# Side-chain substitutions in a minibinder against a bacterial DUF1016 domain-containing protein

Target, a DUF1016 domain-containing protein: MKEITQPEETNFYSEIKKILASAKTKVNSVVNSAMVEAYWSIGKRIVEEEQKGEAKAKYGSFLIKELSIQLTEEFGRGFSIAIIKNFRQFYLTYSSDESTIQKSYTLCSQLTWSHNRRIMRVTDPKARWYYLEESLNQN

Starting minibinder: MTEFEAEQILLEVEEEFVDAAEKHGRLERLSGYLSELASTALAEGLSVEETFRKIRREGREFIEAIESQ

Modelled complex:
Amino acid sequence: MKEITQPEETNFYSEIKKILASAKTKVNSVVNSAMVEAYWSIGKRIVEEEQKGEAKAKYGSFLIKELSIQLTEEFGRGFSIAIIKNFRQFYLTYSSDESTIQKSYTLCSQLTWSHNRRIMRVTDPKARWYYLEESLNQN
Amino acid sequence: MTEFEAEQILLEVEEEFVDAAEKHGRLERLSGYLSELASTALAEGLSVEETFRKIRREGREFIEAIESQ
């Protein structure tokens, strides 16, 4: 039982470490996906609320400002006016084409927010779609 | 600190530096670096404010380093 050097046990520990590292990566991926889905859903809900006040452009500005204050108070960092506008733009970027909106949601949820933020700034819809698919193939 | 709070810190800090990082083609490296720092801070049980200050400082230093090249 007691041996000074056991190459098989060294490989064994290395394999166990790889399993744990893979699990840690998966946990991070799940958290990221959940947050990206939340950001999309927040953006969608903002757009829906703005549509209720369609004729009142200042209502939209007031809405985002009040949301920033309330979310910051309750949840803390990450809800500046600029960030909430990014959530709104995230949804708007993909919502104009109803035939692809569900696929867009699914694909975007597999990317980090940073990747999504970069891609959503691409103005040409065909280029944006190309980059969305390329990011998933290359991570 | 919770995973939710860590994600919101990353969201805020990355937004502060995203334009500079993208200008130099380093956004993915910045994002990965800060994410690793947040994971470490979470595992070490750092407070939200300690984590924010550390990550923001590291983000600023990262940008200063690439701009000095």

All structures and binding changes described here were predicted by computation, and none was checked by experiment.

## Glu12 to Gln, Glu22 to Ser, Leu27 to Val and Glu28 to Ala

These binder substitutions were predicted to leave it binding far less tightly than the starting design, and no reliable complex emerged. Glu12, on the binder's first helix, had formed a salt bridge with target Arg77. Glu22, Leu27 and Glu28 had gathered around target Arg118, with Glu28 also hydrogen bonding to target His115. Losing negative charge beside both arginines may have been costly, and the starting design was kept.

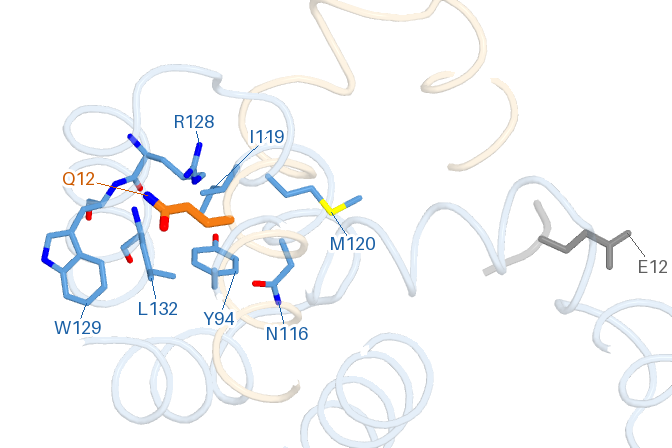
Glu12 to Gln, laid onto the earlier pose, is drawn with target Tyr94, Asn116, Met120 and Trp129, with the old side chain gray, the new one orange and target residues blue. Each close-up shows one of several predicted models, with close polar atoms joined by dashes; the text counts only contacts that most of the models share.

## Glu3 to Thr, Ile9 to Val, Leu27 to Tyr and Phe52 to Trp

This variant showed greatly improved predicted binding and became the best design so far. Thr3 rested against target Val31, where Glu3 had made no lasting contact, and Val9 grazed target Arg77. On the second helix, Tyr27 kept the leucine's contact with target Arg118 and also reached Ser114. On the third, Trp52 lay against target Arg77, as the phenylalanine had. Broad aromatic rings suit the flat end of an arginine, but the gain could not be assigned to any one substitution.

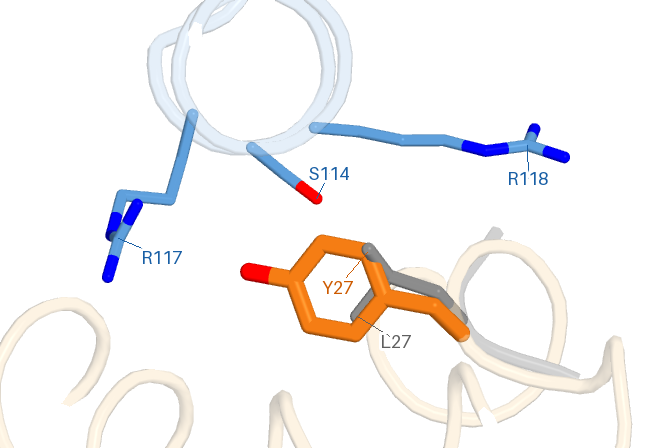
Leu27 to Tyr is shown with target Ser114, Arg117 and Arg118.

## Glu15 to Tyr and Glu22 to Trp

Predicted recognition of the target was far poorer than in the best design so far, and the binder could not be placed with confidence. Binder Glu15 had lain against target Ile83, hydrogen bonded to Asn86 and paired with Arg117, while binder Glu22 had paired with target Arg118. The rings added bulk and removed both charges, which suggested that aromatics could not simply stand in for acids beside arginine.

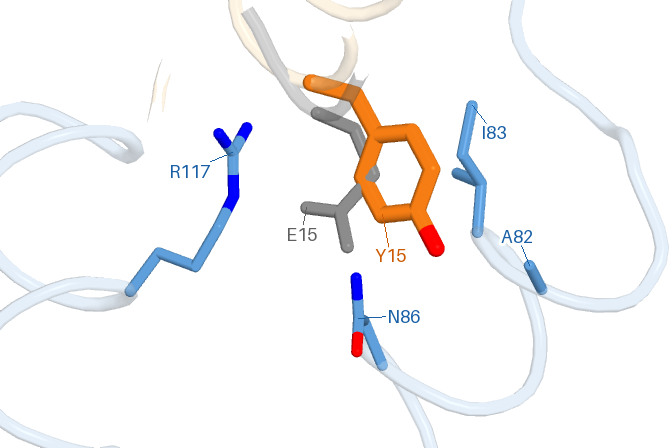
Glu15 to Tyr is shown with target Ala82, Ile83, Asn86 and Arg117.

## Val48 to Leu

This substitution on the third helix was expected to weaken binding greatly and was dropped. Binder Val48 had touched target Arg77, but the longer leucine made no steady contact. Elsewhere, binder Val18 gained a contact with target Arg117, while binder Glu7, Tyr27 and Glu28 lost contacts with target Val31, Arg118 and His115, respectively. Such scattered changes suggested that one extra carbon had shifted how the binder sat.

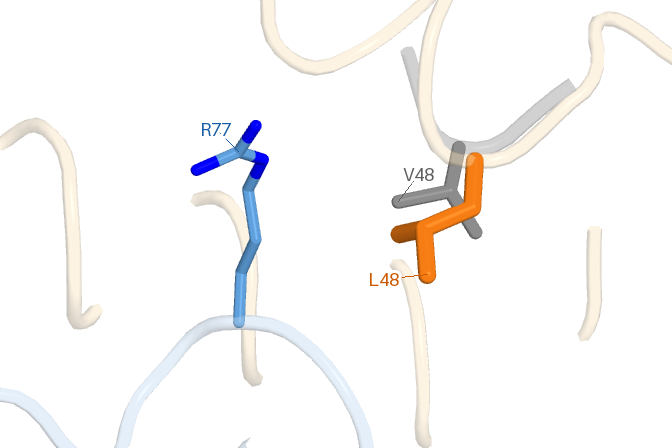
Val48 to Leu is shown with target Arg77.

## Leu11 to Val, Glu15 to Arg, Val18 to Leu and Trp52 to Glu

The variant showed sharply reduced predicted binding, with no dependable bound structure. Binder Leu11 had nestled in a largely hydrophobic patch formed by target Tyr39, Gly78, Ile83, Phe87 and Trp113, which valine may have filled poorly. Arg15 put a positive charge where an acid had paired with target Arg117. Binder Val18 had been only marginally involved, whereas replacing Trp52 removed the ring beside target Arg77.

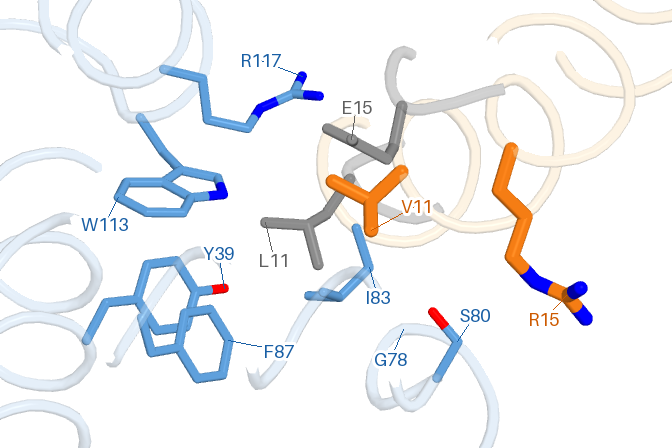
Leu11 to Val and Glu15 to Arg are shown with target Tyr39, Ile83, Phe87, Trp113 and Arg117.

## Phe4 to Leu, Leu11 to Ser, Glu12 to Ile and Glu49 to Asp

Recognition was computed to be far poorer, and no credible complex was found. Binder Phe4 had covered target Met35, Phe75 and Phe79, so replacing it and Leu11 reduced the nonpolar surface available for burial. Binder Glu12 and Glu49 had both paired with target Arg77. Isoleucine cannot form a salt bridge, and aspartate has a shorter reach, so several losses may have combined.

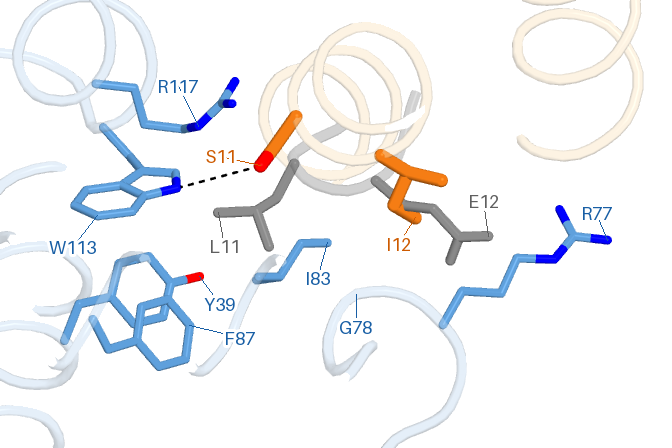
Leu11 to Ser and Glu12 to Ile are shown with target Tyr39, Arg77, Ile83, Phe87 and Trp113.

## Leu11 to Ile

This change was predicted to leave the binder holding the target far less tightly, with no trustworthy placement, and leucine was kept. Isoleucine is as large and as hydrophobic as leucine but branches closer to the backbone. In this design, that shape may have fitted poorly against target Tyr39, Ile83, Phe87 and Trp113, although there were no new contacts to inspect.

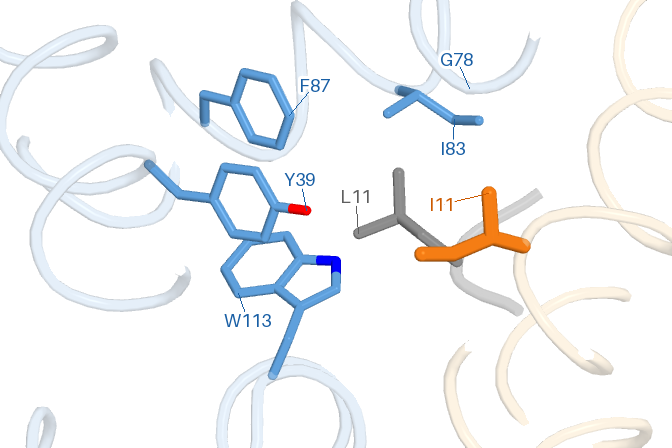
Leu11 to Ile is shown with target Tyr39, Gly78, Ile83, Phe87 and Trp113.

## Glu7 to Tyr

The Tyr7 variant showed improved predicted binding and became the best design so far. On the first helix, Glu7 had touched target Val31 and Met35 without forming a salt bridge. Tyrosine spread across target Asn32, Met35, Tyr39 and Trp113 and hydrogen bonded to Asn32. A ring with a polar tip apparently suited this mostly nonpolar surface better than a charge. Binder Tyr27 also gained a hydrogen bond to the backbone of target Ser114, while binder Glu22 lay less closely against target Arg118.

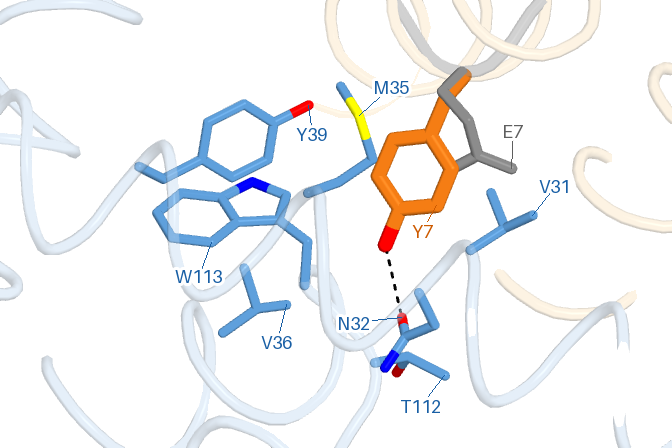
Glu7 to Tyr is shown with target Val31, Asn32, Met35, Tyr39 and Trp113.

## Glu12 to Arg, Glu15 to Asp, Ser31 to Ile and Glu49 to Asp

Modelled recognition fell far below that of the best design so far, and the binding position was uncertain. Binder Glu12 had paired with target Arg77 and hydrogen bonded to the Gly78 backbone, so an arginine there probably brought repulsion. The aspartates kept their charge but may have fallen short of target Arg117 and Arg77. Ile31 lacked the hydroxyl through which binder Ser31 had bonded to target Ser114.

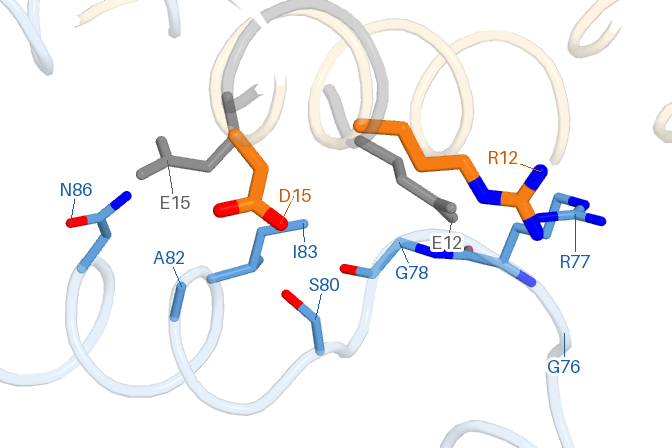
Glu15 to Asp and Glu12 to Arg, laid onto the earlier pose, are shown with target Arg77, Gly78, Ile83 and Asn86.

## Glu12 to Asp, Glu14 to Asn, Glu15 to Phe and Asp19 to Gly

These first-helix substitutions were expected to loosen binding greatly, and they gave no convincing complex. Binder Glu15 and Asp19 had both paired with target Arg117, and Asp19 also with Arg121. Both charges were removed, and the acid facing target Arg77 was shortened. Binder Glu14 had only brushed target Ser114. Glycine may also have destabilized the helix.

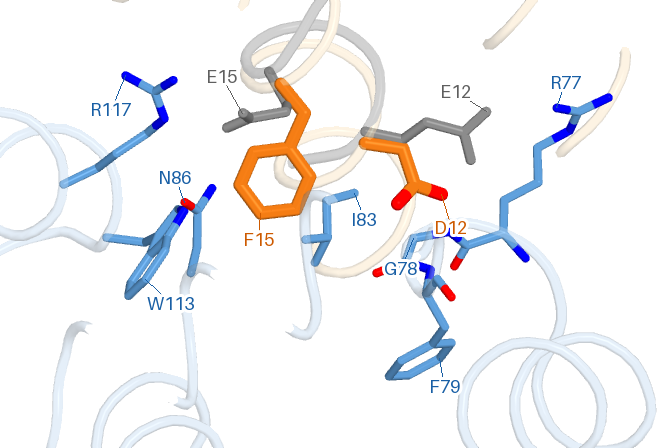
Glu15 to Phe and Glu12 to Asp, overlaid on the earlier pose, are shown with target Arg77, Ile83, Asn86 and Arg117.

## Thr3 to Asp, Glu15 to Lys, Asp19 to Leu and Glu49 to Asn

This variant showed much weaker predicted binding and could not be positioned reliably. Asp3 introduced a charge where threonine had met the nonpolar target Val31. The other substitutions removed the acids behind salt bridges to target Arg77, Arg117 and Arg121, and Lys15 reversed a charge. Poor electrostatic matching was a plausible cause.

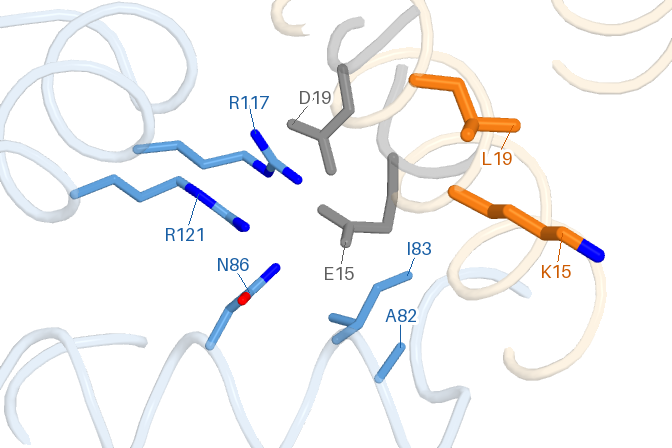
Glu15 to Lys and Asp19 to Leu, overlaid on the earlier pose, are shown with target Asn86, Arg117 and Arg121.

## Leu11 to Phe, Asp19 to Tyr, Ser31 to Asn and Trp52 to Tyr

Predicted recognition was far poorer, although a complex was still modelled. Binder Phe11 touched target Met35, Tyr39 and Trp113 but lost the leucine's contacts with Gly78, Ile83 and Phe87. Tyr19 gave up the salt bridges and merely skimmed target Arg121. Asn31 and Tyr52 preserved the contacts with target Ser114 and Arg77.

Nearby, binder Tyr7 traded its hydrogen bond to target Asn32 for one to the Asn28 backbone and left Tyr39, while binder Phe4 lost target Phe75. The ring at position 11 may have displaced its neighbors, though the lost charge could also have mattered.

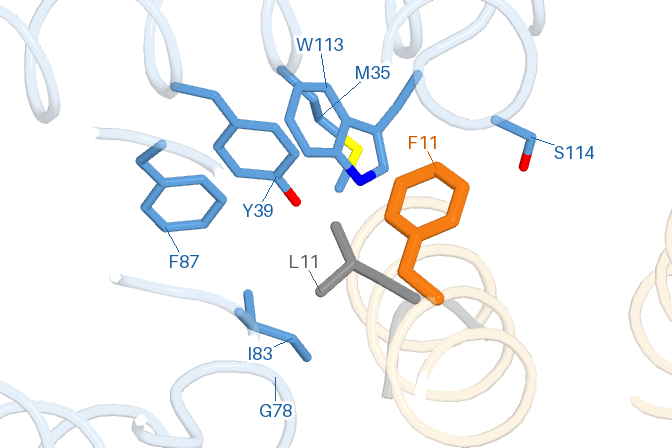
Leu11 to Phe is shown with target Met35, Tyr39, Ile83, Phe87 and Trp113.

## Glu36 to Lys

This substitution was predicted to leave binding about as tight as before, and it was not carried forward. Neither side chain at this second-helix position made lasting contact with the target, which probably explained why a charge reversal was tolerated. Binder Glu14 and Glu22 gained contacts with target Ser114 and Arg118, without evident benefit.

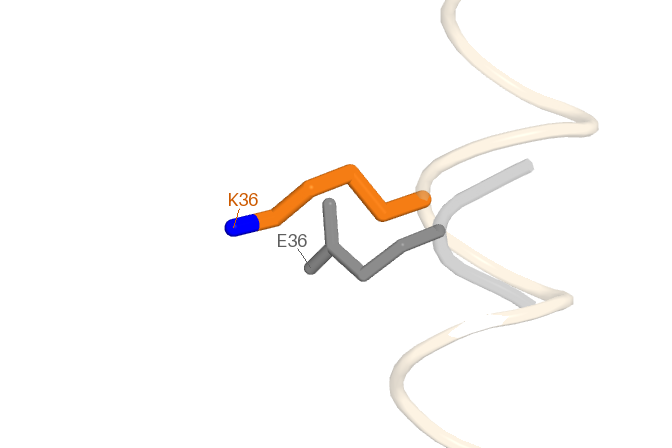
Glu36 to Lys is shown, with no target residue near enough to be drawn.

## Glu14 to Phe

The Phe14 variant showed greatly reduced predicted binding, with no well-defined complex. Binder Glu14 had only glanced off target Ser114, so the old contacts did not explain a loss this large. A rigid, nonpolar ring may have been hard to accommodate beside that polar residue.

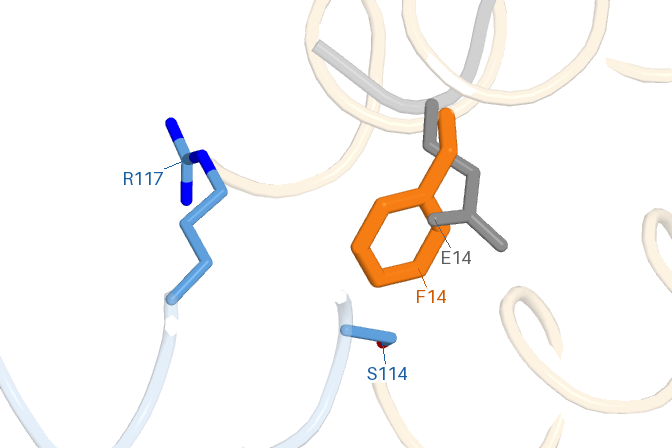
Glu14 to Phe, laid onto the earlier pose, is shown with target Ser114 and Arg117.

## Glu14 to Ile, Glu15 to Asp, Glu28 to Ala and Ser31 to Val

Recognition was again predicted to be far poorer, and the binder's placement was unresolved. Ile14 and Val31 replaced polar binder residues near target Ser114. Ala28 could supply neither the glutamate's hydrogen bond to target His115 nor its salt bridge to Arg118, and Asp15 shortened the reach toward target Asn86 and Arg117. Together they probably left this polar region short of partners.

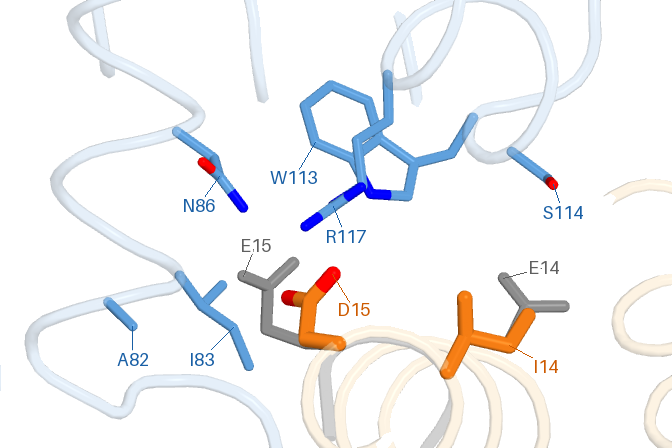
Glu15 to Asp and Glu14 to Ile, overlaid on the earlier pose, are shown with target Asn86, Ser114 and Arg117.

## Leu10 to Tyr and Leu11 to Ile

This pair was predicted to tighten binding, and the variant became the best design so far. Binder Tyr10 lightly touched target Ser114, where leucine had made no steady contact. Ile11 met target Tyr39, Phe87 and Trp113 but no longer Gly78 or Ile83. Binder Glu14 and Tyr27 gained hydrogen bonds to target Ser114 and Arg117, while binder Glu28 lost its bond to target His115.

Leu11 to Ile alone had been strongly unfavorable, but that design lacked both Tyr7 and Tyr10. Either tyrosine, or both, may have changed the fit, so the effect of isoleucine appeared to depend on its neighbors.

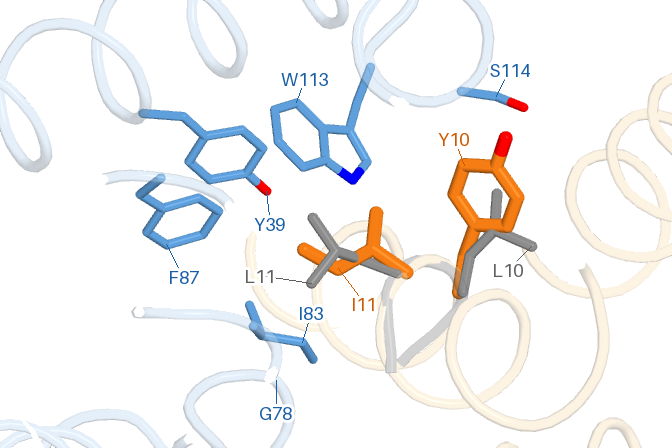
Leu11 to Ile and Leu10 to Tyr are shown with target Tyr39, Phe87, Trp113 and Ser114.

## Ile11 to Tyr, Glu14 to Tyr, Glu15 to Leu and Glu49 to Tyr

This variant showed far weaker predicted binding, gave no reliable complex and was discarded. Tyr11 may have crowded the patch around target Phe87 and Trp113. The other substitutions removed the carboxylates through which binder Glu14, Glu15 and Glu49 had engaged target Ser114, Asn86, Arg117 and Arg77.

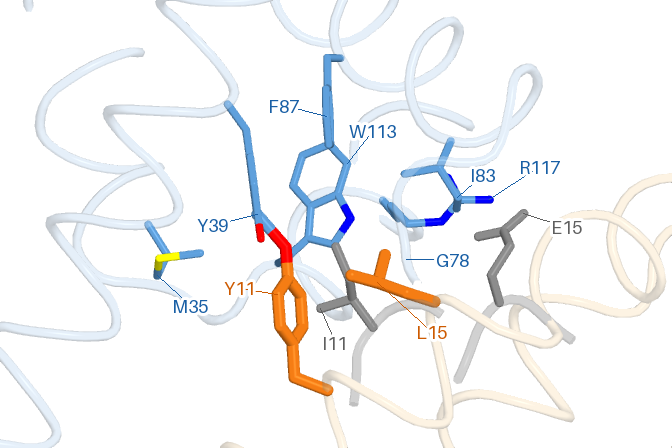
Ile11 to Tyr and Glu15 to Leu are shown with target Tyr39, Phe87, Trp113 and Arg117.

## The final design and the target's preferences

The best design overall carried Thr3, Tyr7, Val9, Tyr10, Ile11, Tyr27 and Trp52. It had a confidently modelled interface and was predicted to bind far better than the starting design.

Final minibinder: MTTFEAYQVYIEVEEEFVDAAEKHGRYERLSGYLSELASTALAEGLSVEETWRKIRREGREFIEAIESQ

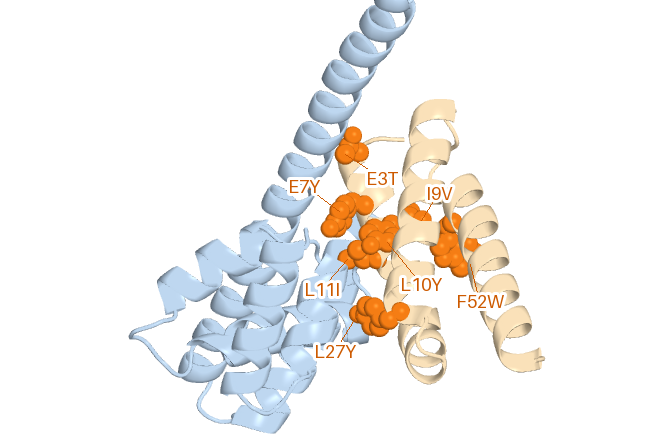
The final complex is shown with the target pale blue, the binder pale orange and the side chains that differ from the start as orange spheres.

The predictions favored hydrophobic binder residues over the target surface formed by Met35, Tyr39, Phe79, Phe87 and Trp113: phenylalanine at 4, tyrosine at 7, and leucine at 11, or isoleucine when Tyr7 and Tyr10 were present. Binder Gln8, never varied, added hydrogen bonds to target Tyr39 and the Gly78 backbone.

They also favored keeping acids opposite the target's arginines, with binder Glu12 and Glu49 at Arg77, Glu15 and Asp19 at Arg117, and Glu22 and Glu28 at Arg118. Binder Val48 and Trp52 rested against target Arg77, while Glu14, Tyr27 and Ser31 offered hydrogen bonds to target Ser114.

Designs that removed, shortened or reversed those acids, or put a small or aromatic residue at 11, were all predicted to bind far worse, though always with other substitutions present. The clearest single changes to avoid were leucine at 48 and phenylalanine at 14.